User: The target is a DUF2202 domain-containing protein from the Bacteroidota/Chlorobiota group.

Target sequence: MKNQLKNTGLGLILTAIIIAFGSCTKDKNTVNNDNNTGNLNKIDIQSQINTLPKESLSVDELKSLSFLREEEKLAMDVYTTLFNKWGVNIFNNISKSESTHMLAVLNLLNKYNLEDPVGANETGEFENIQLKALYDQLVSEGNTSTLNAYKVGATIEDLDLYDINKALVYIDNQDIRYVYEMLAKGSRNHLRSFYKNIINAGGTYTPQYISNEEFKTIINSEMETGN

Starting minibinder sequence: MSDLEKITELLSKAFSNKDFRKLFLKKFERKARYQMQIKKVKGKTSLTEEDLQEVLYEAVMVALQNQKEGLGEKDAEELIKLLEKAAS

The predicted pose of the binder on its target:
Amino acid sequence: MKNQLKNTGLGLILTAIIIAFGSCTKDKNTVNNDNNTGNLNKIDIQSQINTLPKESLSVDELKSLSFLREEEKLAMDVYTTLFNKWGVNIFNNISKSESTHMLAVLNLLNKYNLEDPVGANETGEFENIQLKALYDQLVSEGNTSTLNAYKVGATIEDLDLYDINKALVYIDNQDIRYVYEMLAKGSRNHLRSFYKNIINAGGTYTPQYISNEEFKTIINSEMETGN
Amino acid sequence: MSDLEKITELLSKAFSNKDFRKLFLKKFERKARYQMQIKKVKGKTSLTEEDLQEVLYEAVMVALQNQKEGLGEKDAEELIKLLEKAAS
Repeated sequence: MKNQLKNTGLGLILTAIIIAFGSCTKDKNTVNNDNNTGNLNKIDIQSQINTLPKESLSVDELKSLSFLREEEKLAMDVYTTLFNKWGVNIFNNISKSESTHMLAVLNLLNKYNLEDPVGANETGEFENIQLKALYDQLVSEGNTSTLNAYKVGATIEDLDLYDINKALVYIDNQDIRYVYEMLAKGSRNHLRSFYKNIINAGGTYTPQYISNEEFKTIINSEMETGN
Repeated sequence: MSDLEKITELLSKAFSNKDFRKLFLKKFERKARYQMQIKKVKGKTSLTEEDLQEVLYEAVMVALQNQKEGLGEKDAEELIKLLEKAAS
């Protein structure tokens, strides 16, 4: 769906916009999220990124960085919202982890002189329209019960792993791969945690994005430590 | 009312609102800068007409999804659906 913008109907829509277009005002948006503190890891992830080479960036890598920055924000925003609703610590703990993941991707964006799509956007605001729609859907589902909130958490981590796995097929820059592999490790642990909470609440979860084989491997193995 | 007539009506209503125009321009600028970054990676220095059409479409969609005033929620959802259908 992301690439359907090139369809022939777009010409008609743009013509209508041009005709209806009135006077315009420009709004300044220069505030970036630069929260680079609060992590407790034993290895400085930012230092590691900065010591790896700055390699040539492909269009696909640029697009992946921009998308993943917002996908991590989606996770943080959903978990913050569900924590405010239910008060269950898993959401608070994992939202903090997502903030750290967001900072790692932001460091890559800055290293490559790429614009941060998050900018001054608040909770529930996204530049990617599919991620905005997904946020609204997942919050709506997670607000119905704590079991559904846990399932929403599993869904987000499932999707995040799927997207990272797909990106790693074409990403060859060492610094980007380092960050993506670290984020995938974090998401595997988050999925293990949400799955345990689903089971303890008497529910079930079937993977929606990653394969059943990958899912079973993850939930049947121990938490992964380190960076 | 045809899909195009409905799209035109709802777009006109959205763009008549000052807050929506301001949001649209903000999103247009960000989408244009993003598209320019892609062009720069390809060794280009300007946006094509096709690029501008994409930027306009995406800016409208993002503005509709994030607008707090202007088009009512029902009308905004309808317009988004109509635009997605027309662009498919």

Model: All structures and binding effects here are computed predictions, not measurements.

User: How does Q65E, in the binder's third helix, affect the favourability of binding?

Model: It is predicted to be essentially unaffected. Gln65 hydrogen-bonds to the backbone of target Ile129 and rests against that residue and Lys132. Glutamate keeps the packing but loses the hydrogen bond and brings a negative charge near target Asp136. Neither drawback appears to cost much, and the starting design remains the baseline.

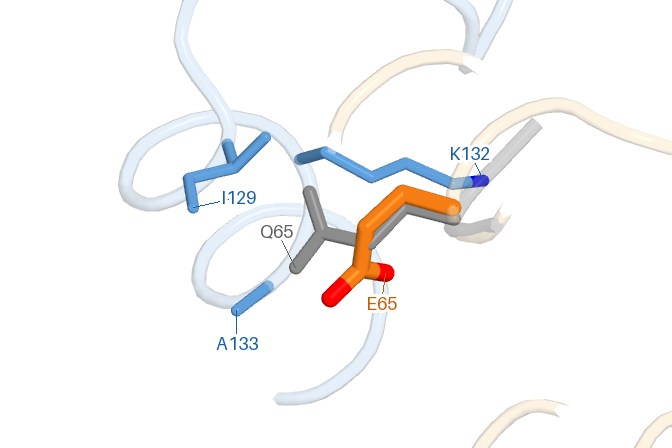
Q65E near target Ile129 and Lys132, with the old side chain gray, the new one orange and target residues blue. In every panel, a dashed line is a polar contact in that particular model; the text counts only contacts that most of the models share.

User: Does R30H/Q65K improve complementarity at the interface?

Model: No, predicted binding is about the same. In the binder's second helix, Arg30 forms salt bridges with target Glu115 and Glu127 and a hydrogen bond to the Asp116 backbone. Histidine trades these for packing against target Pro117 and Glu127, while Lys65 keeps only its packing with target Ile129. The separate effects are unresolved, and neither mutation is kept.

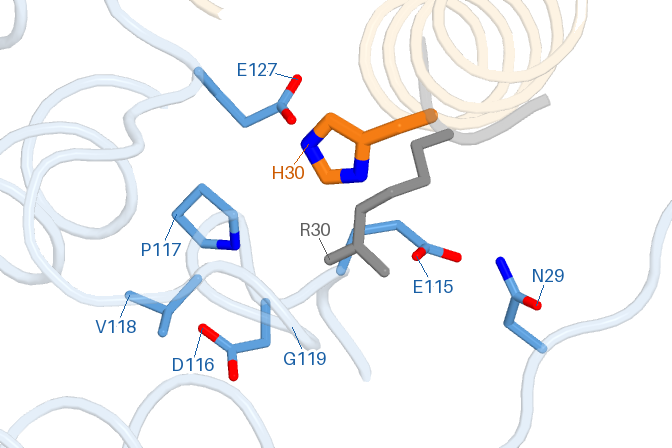
R30H among target Glu115, Asp116, Pro117 and Glu127.

User: For binding, is L4E/R30Y an upgrade or a downgrade?

Model: A predicted upgrade, and it becomes the baseline. Tyr30 gives up arginine's salt bridges and backbone bond to lie against target Glu115, Pro117 and Glu127 and hydrogen-bond to Ser66. Aromatic rings often pair well with proline, which may help here. In the first helix, Leu4 has no lasting target contact, and Glu4 only grazes target Leu12. The binder also repositions, and its Gln65 loses the bond to the target Ile129 backbone. This design alone cannot assign the gain to either mutation.

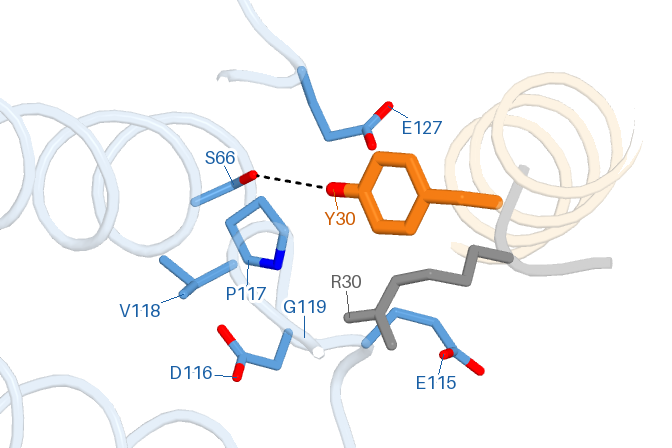
R30Y with target Ser66, Glu115, Pro117 and Glu127.

User: What does I38R do to the favourability of binding?

Model: It goes down in the prediction. Ile38, in the second helix, makes a hydrophobic contact with target Val59. Arginine loses it and puts a positive charge near target Lys63, and the binder shifts. Lost packing and charge repulsion are both plausible causes, so Ile38 stays.

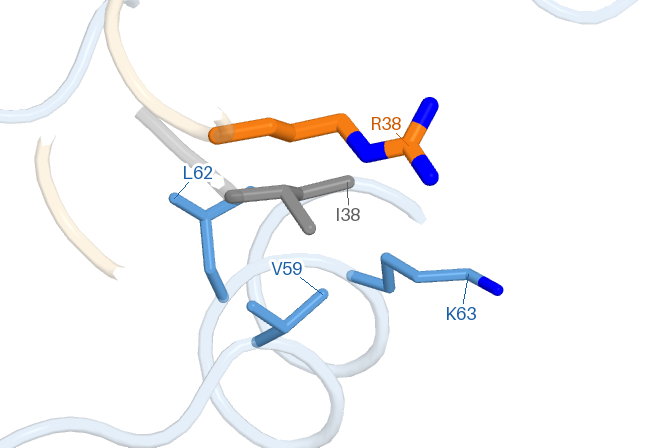
I38R beside target Val59, Leu62 and Lys63.

User: Does Y34S give a better fit to the target?

Model: No, modelled binding worsens. The Tyr34 ring, a helical turn from binder Ile38, leans on target Leu62, whereas serine makes no sustained contact. It is probably too short to reach this hydrophobic patch. The baseline keeps tyrosine.

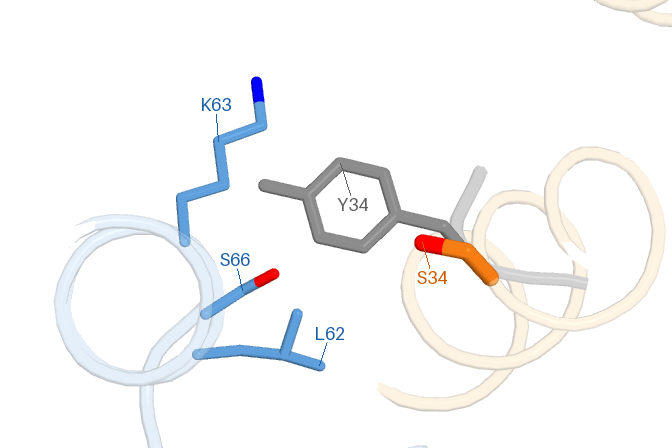
Y34S near target Leu62, Lys63 and Ser66.

User: Is V62T a step up or down for binding?

Model: A step up, as computed, and it joins the baseline. Val62, in the third helix, sits against target Glu127 and Ile129. Threonine has nearly the same branched shape and preserves that packing, while adding a hydrogen bond to the Glu127 backbone. Pairing a backbone group of this target loop without adding bulk likely helps. A salt bridge also appears between binder Lys26 and target Glu125 and may contribute.

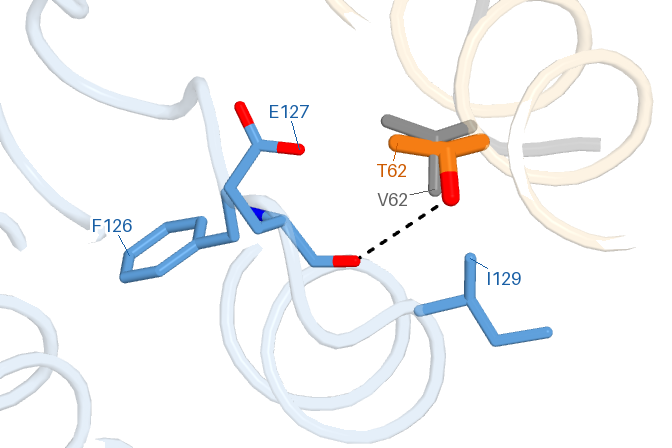
V62T alongside target Phe126, Glu127 and Ile129.

User: How is the favourability of binding affected by the reversal Y30R?

Model: It is predicted to fall, so Tyr30 stays. The ring's packing against target Glu115, Pro117 and Glu127 gives way to a salt bridge with Glu127 and hydrogen bonds to the Pro117 and Val118 backbones. Elsewhere, binder Tyr34, Gln65 and Lys68 gain contacts, but binder Lys26 loses its links to target Asn121 and Glu125, and Glu4 leaves target Thr8. The decline may reflect this wider rearrangement as well as the missing ring.

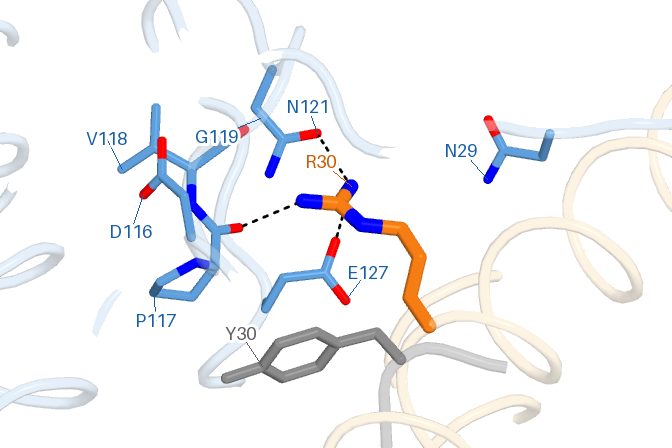
Y30R among target Pro117, Val118, Asn121 and Glu127.

User: Does L11Y make the interface more complementary?

Model: No, computed binding hardly changes. Leu11, in the first helix, just brushes target Leu12. The larger tyrosine reaches target Thr8 and Leu10, but the binder moves and its Glu4 loses contact with Thr8. The gains and losses may cancel, and Leu11 is retained.

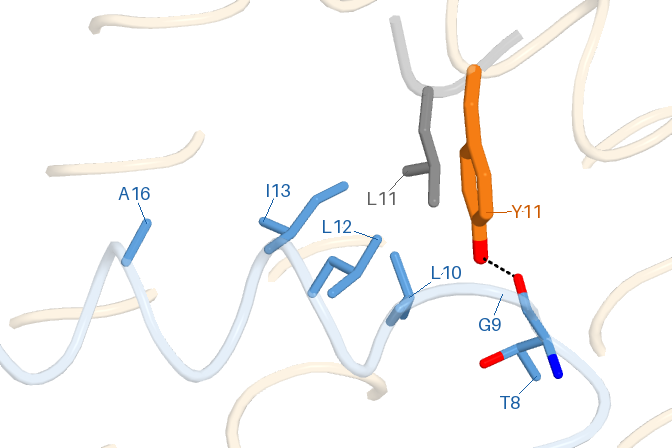
L11Y near target Thr8, Leu10 and Leu12.

User: Is the Q65V design an upgrade or a downgrade?

Model: An upgrade in predicted binding, making it the new baseline. Gln65 by now only rests against target Ile129, without its original hydrogen bond. Valine contacts both Ile129 and Lys132. A compact nonpolar group plausibly suits the isoleucine and the hydrocarbon stretch of the lysine. Glutamate touches the same pair in the starting background without benefit, which suggests that the chemistry of the contact matters.

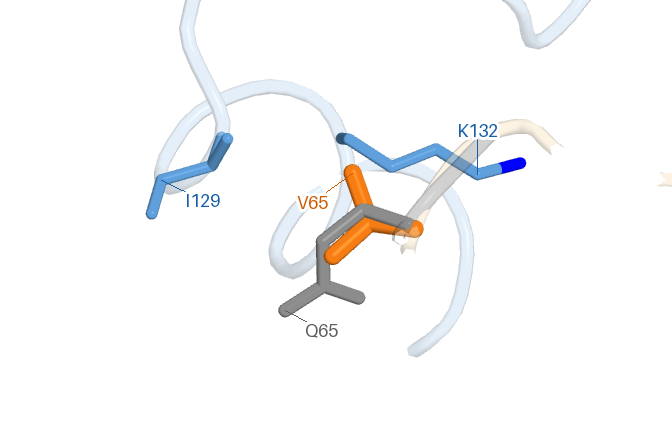
Q65V beside target Ile129 and Lys132.

User: How does L25K change the favourability of binding?

Model: It stays about level in the prediction. Leu25, in the second helix, lies against target Phe21, and lysine does too, presumably through its long carbon chain. Binder Ala87 also picks up a contact with target Leu5, with no evident benefit. The baseline stands.

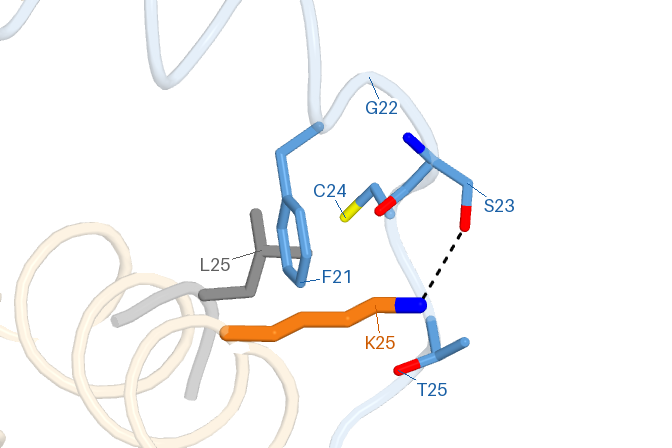
L25K with target Phe21 and Cys24.

User: Does F15Y improve the fit at the interface?

Model: No, expected binding is much the same. Phe15, in the first helix, presses against target Ile17, while tyrosine only skims target Ile13. The contacts do not explain why the reduced packing goes unpenalized. Phe15 stays.

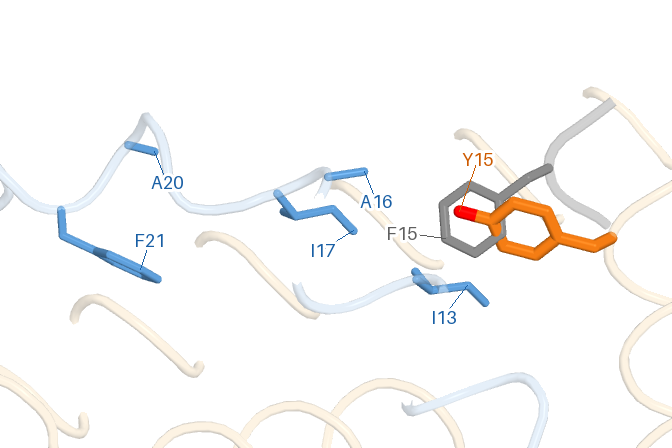
F15Y near target Ile13 and Ile17.

User: For binding, is F24Y a gain or a loss?

Model: Neither; it is a predicted sideways move. Phe24, in the second helix, meets the aromatic target residue Phe21, whereas tyrosine holds no persistent contact. That pairing seems dispensable by itself, though the baseline retains it.

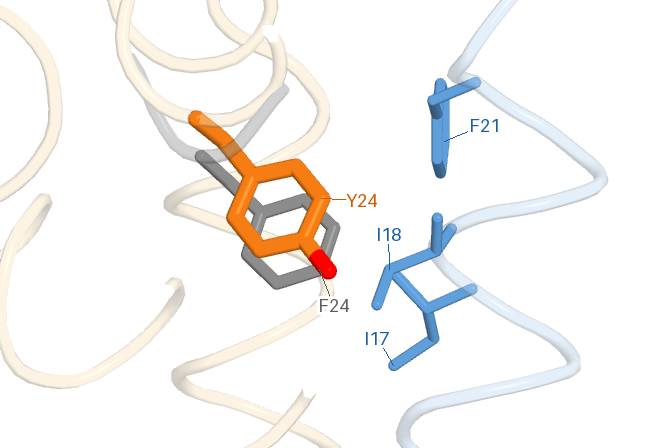
F24Y with target Ile17, Ile18 and Phe21.

User: What happens to the favourability of binding with Y30R/E73D?

Model: It is computed to be about unchanged, and neither mutation is kept. Here Arg30 preserves tyrosine's packing against target Glu115, Pro117 and Glu127, forms salt bridges with both glutamates, and hydrogen-bonds to Asn121 and the Pro117 backbone. Binder Tyr34 also reaches target Ser66. Position 73, in the fourth helix, has no stable target contact with either side chain. The preserved packing may explain why arginine is tolerated this time, but Val65 and Asp73 both distinguish this design from the earlier reversal.

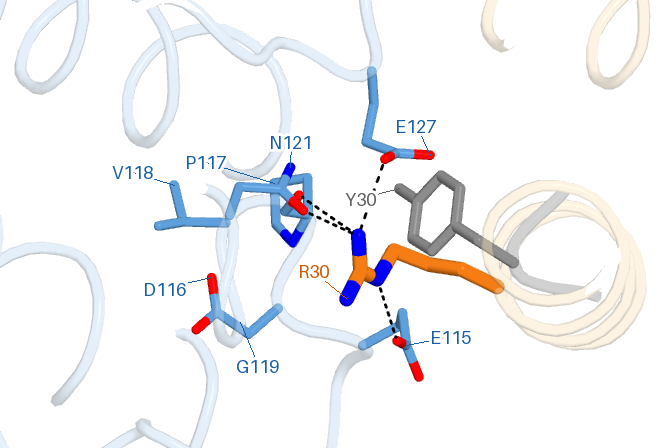
Y30R with target Glu115, Pro117, Asn121 and Glu127.

User: Does R33Q improve complementarity with the target?

Model: No, modelled binding holds steady. Arg33, in the second helix, forms a salt bridge with target Glu115. Glutamine still touches Glu115 and replaces the charge pairing with packing and a hydrogen bond to target Thr25. Binder Gln37 loses its hold on Glu115, while Tyr30 gains contact with target Asp116. It looks like an even exchange, and Arg33 remains.

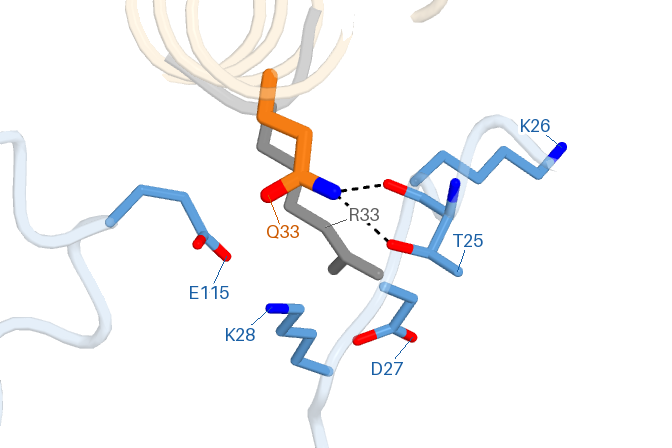
R33Q near target Thr25 and Glu115.

User: Is L56P an upgrade or a downgrade for binding?

Model: Neither, according to the prediction. Leu56, in the third helix, nestles against target Leu10 and Leu14, while proline scarcely reaches Leu14. Proline also tends to disrupt helices, so the lack of a penalty is unexplained. Leucine is kept.

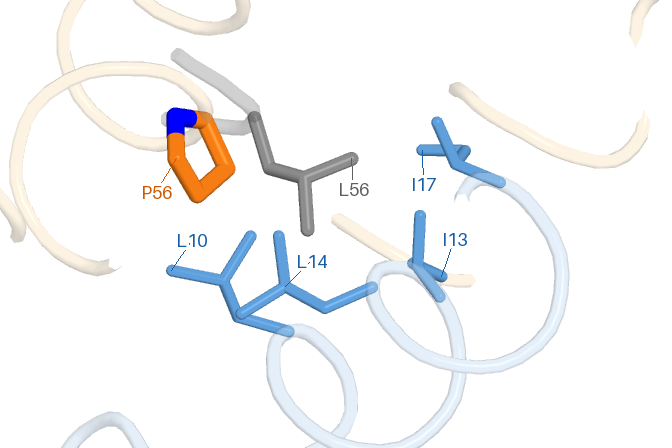
L56P beside target Leu10 and Leu14.

User: How does E4L/E29S affect the favourability of binding?

Model: It is predicted to change little, so the baseline holds. Neither glutamate nor leucine at binder position 4 keeps a target contact here. Glu29, in the second helix, touches target Lys26; serine loses that contact, and the binder settles differently. Restoring Leu4 without apparent cost hints that Tyr30 matters more in L4E/R30Y, although the accompanying mutation leaves this uncertain.

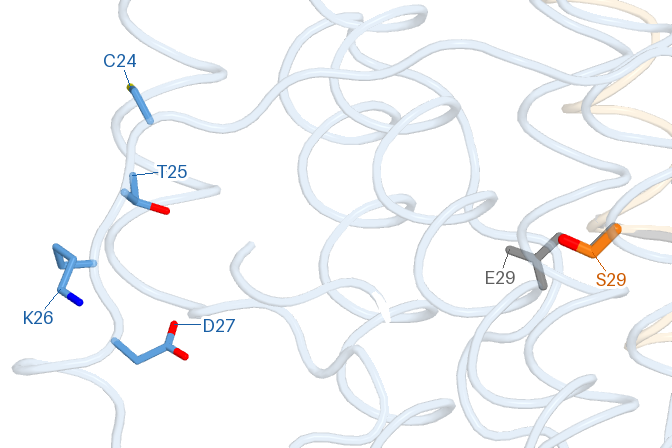
E29S near target Thr25, Lys26 and Asp27.

User: Does E29K make a better match with the target?

Model: No, predicted binding is about equal. Lysine gives up glutamate's contact with target Lys26 and finds no lasting partner, while binder Tyr30 adds contact with target Asp116. With both serine and a reversed charge tolerated, position 29 appears to contribute little. The mutation is not carried forward.

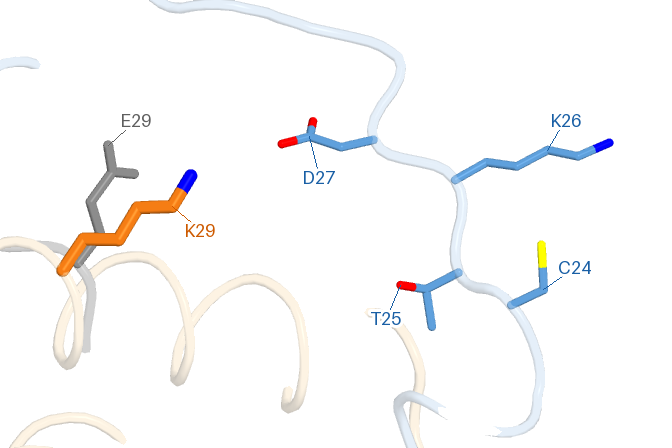
E29K with target Thr25, Lys26 and Asp27.

User: Which design is best overall?

Model: The one carrying L4E/R30Y/V62T/Q65V. It is predicted to bind far better than the starting design, and its interface is modelled with confidence.

Final sequence: MSDEEKITELLSKAFSNKDFRKLFLKKFEYKARYQMQIKKVKGKTSLTEEDLQEVLYEAVMTALVNQKEGLGEKDAEELIKLLEKAAS

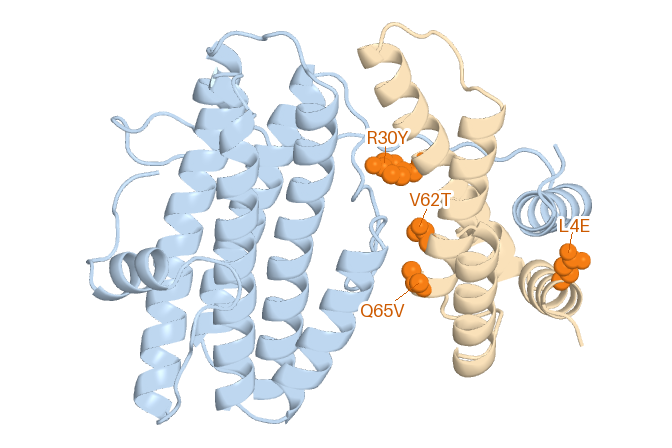
The whole final complex, with the target pale blue, the binder pale orange and side chains that differ from the start as orange spheres.

User: What does this target want from a binder?

Model: The predictions favour substantial, uncharged side chains against the target helix bearing Val59 and Leu62, supplied by binder Tyr34 and Ile38. Along the target loop, they favour tyrosine at binder position 30, against Glu115, Pro117 and Glu127, although arginine matches it in one design. They also favour threonine at 62, bonding to the target Glu127 backbone, and a compact hydrophobic valine at 65, beside target Ile129 and Lys132.

Around these, binder Lys26, Lys27, Arg33 and Lys68 pair with the loop's glutamates, while binder Gln37 and Asn66 hydrogen-bond to its backbone. Of that group only Arg33 is varied, and it tolerates glutamine. Binder positions 11, 15, 24, 25 and 56 meet the target's hydrophobic N-terminal stretch and each accepts the substitution tried, which does not show that all could change together.

The predictions argue against shrinking position 34 to serine, placing a positive charge at 38 near target Lys63, and giving up the packing at 30 for polar contacts alone.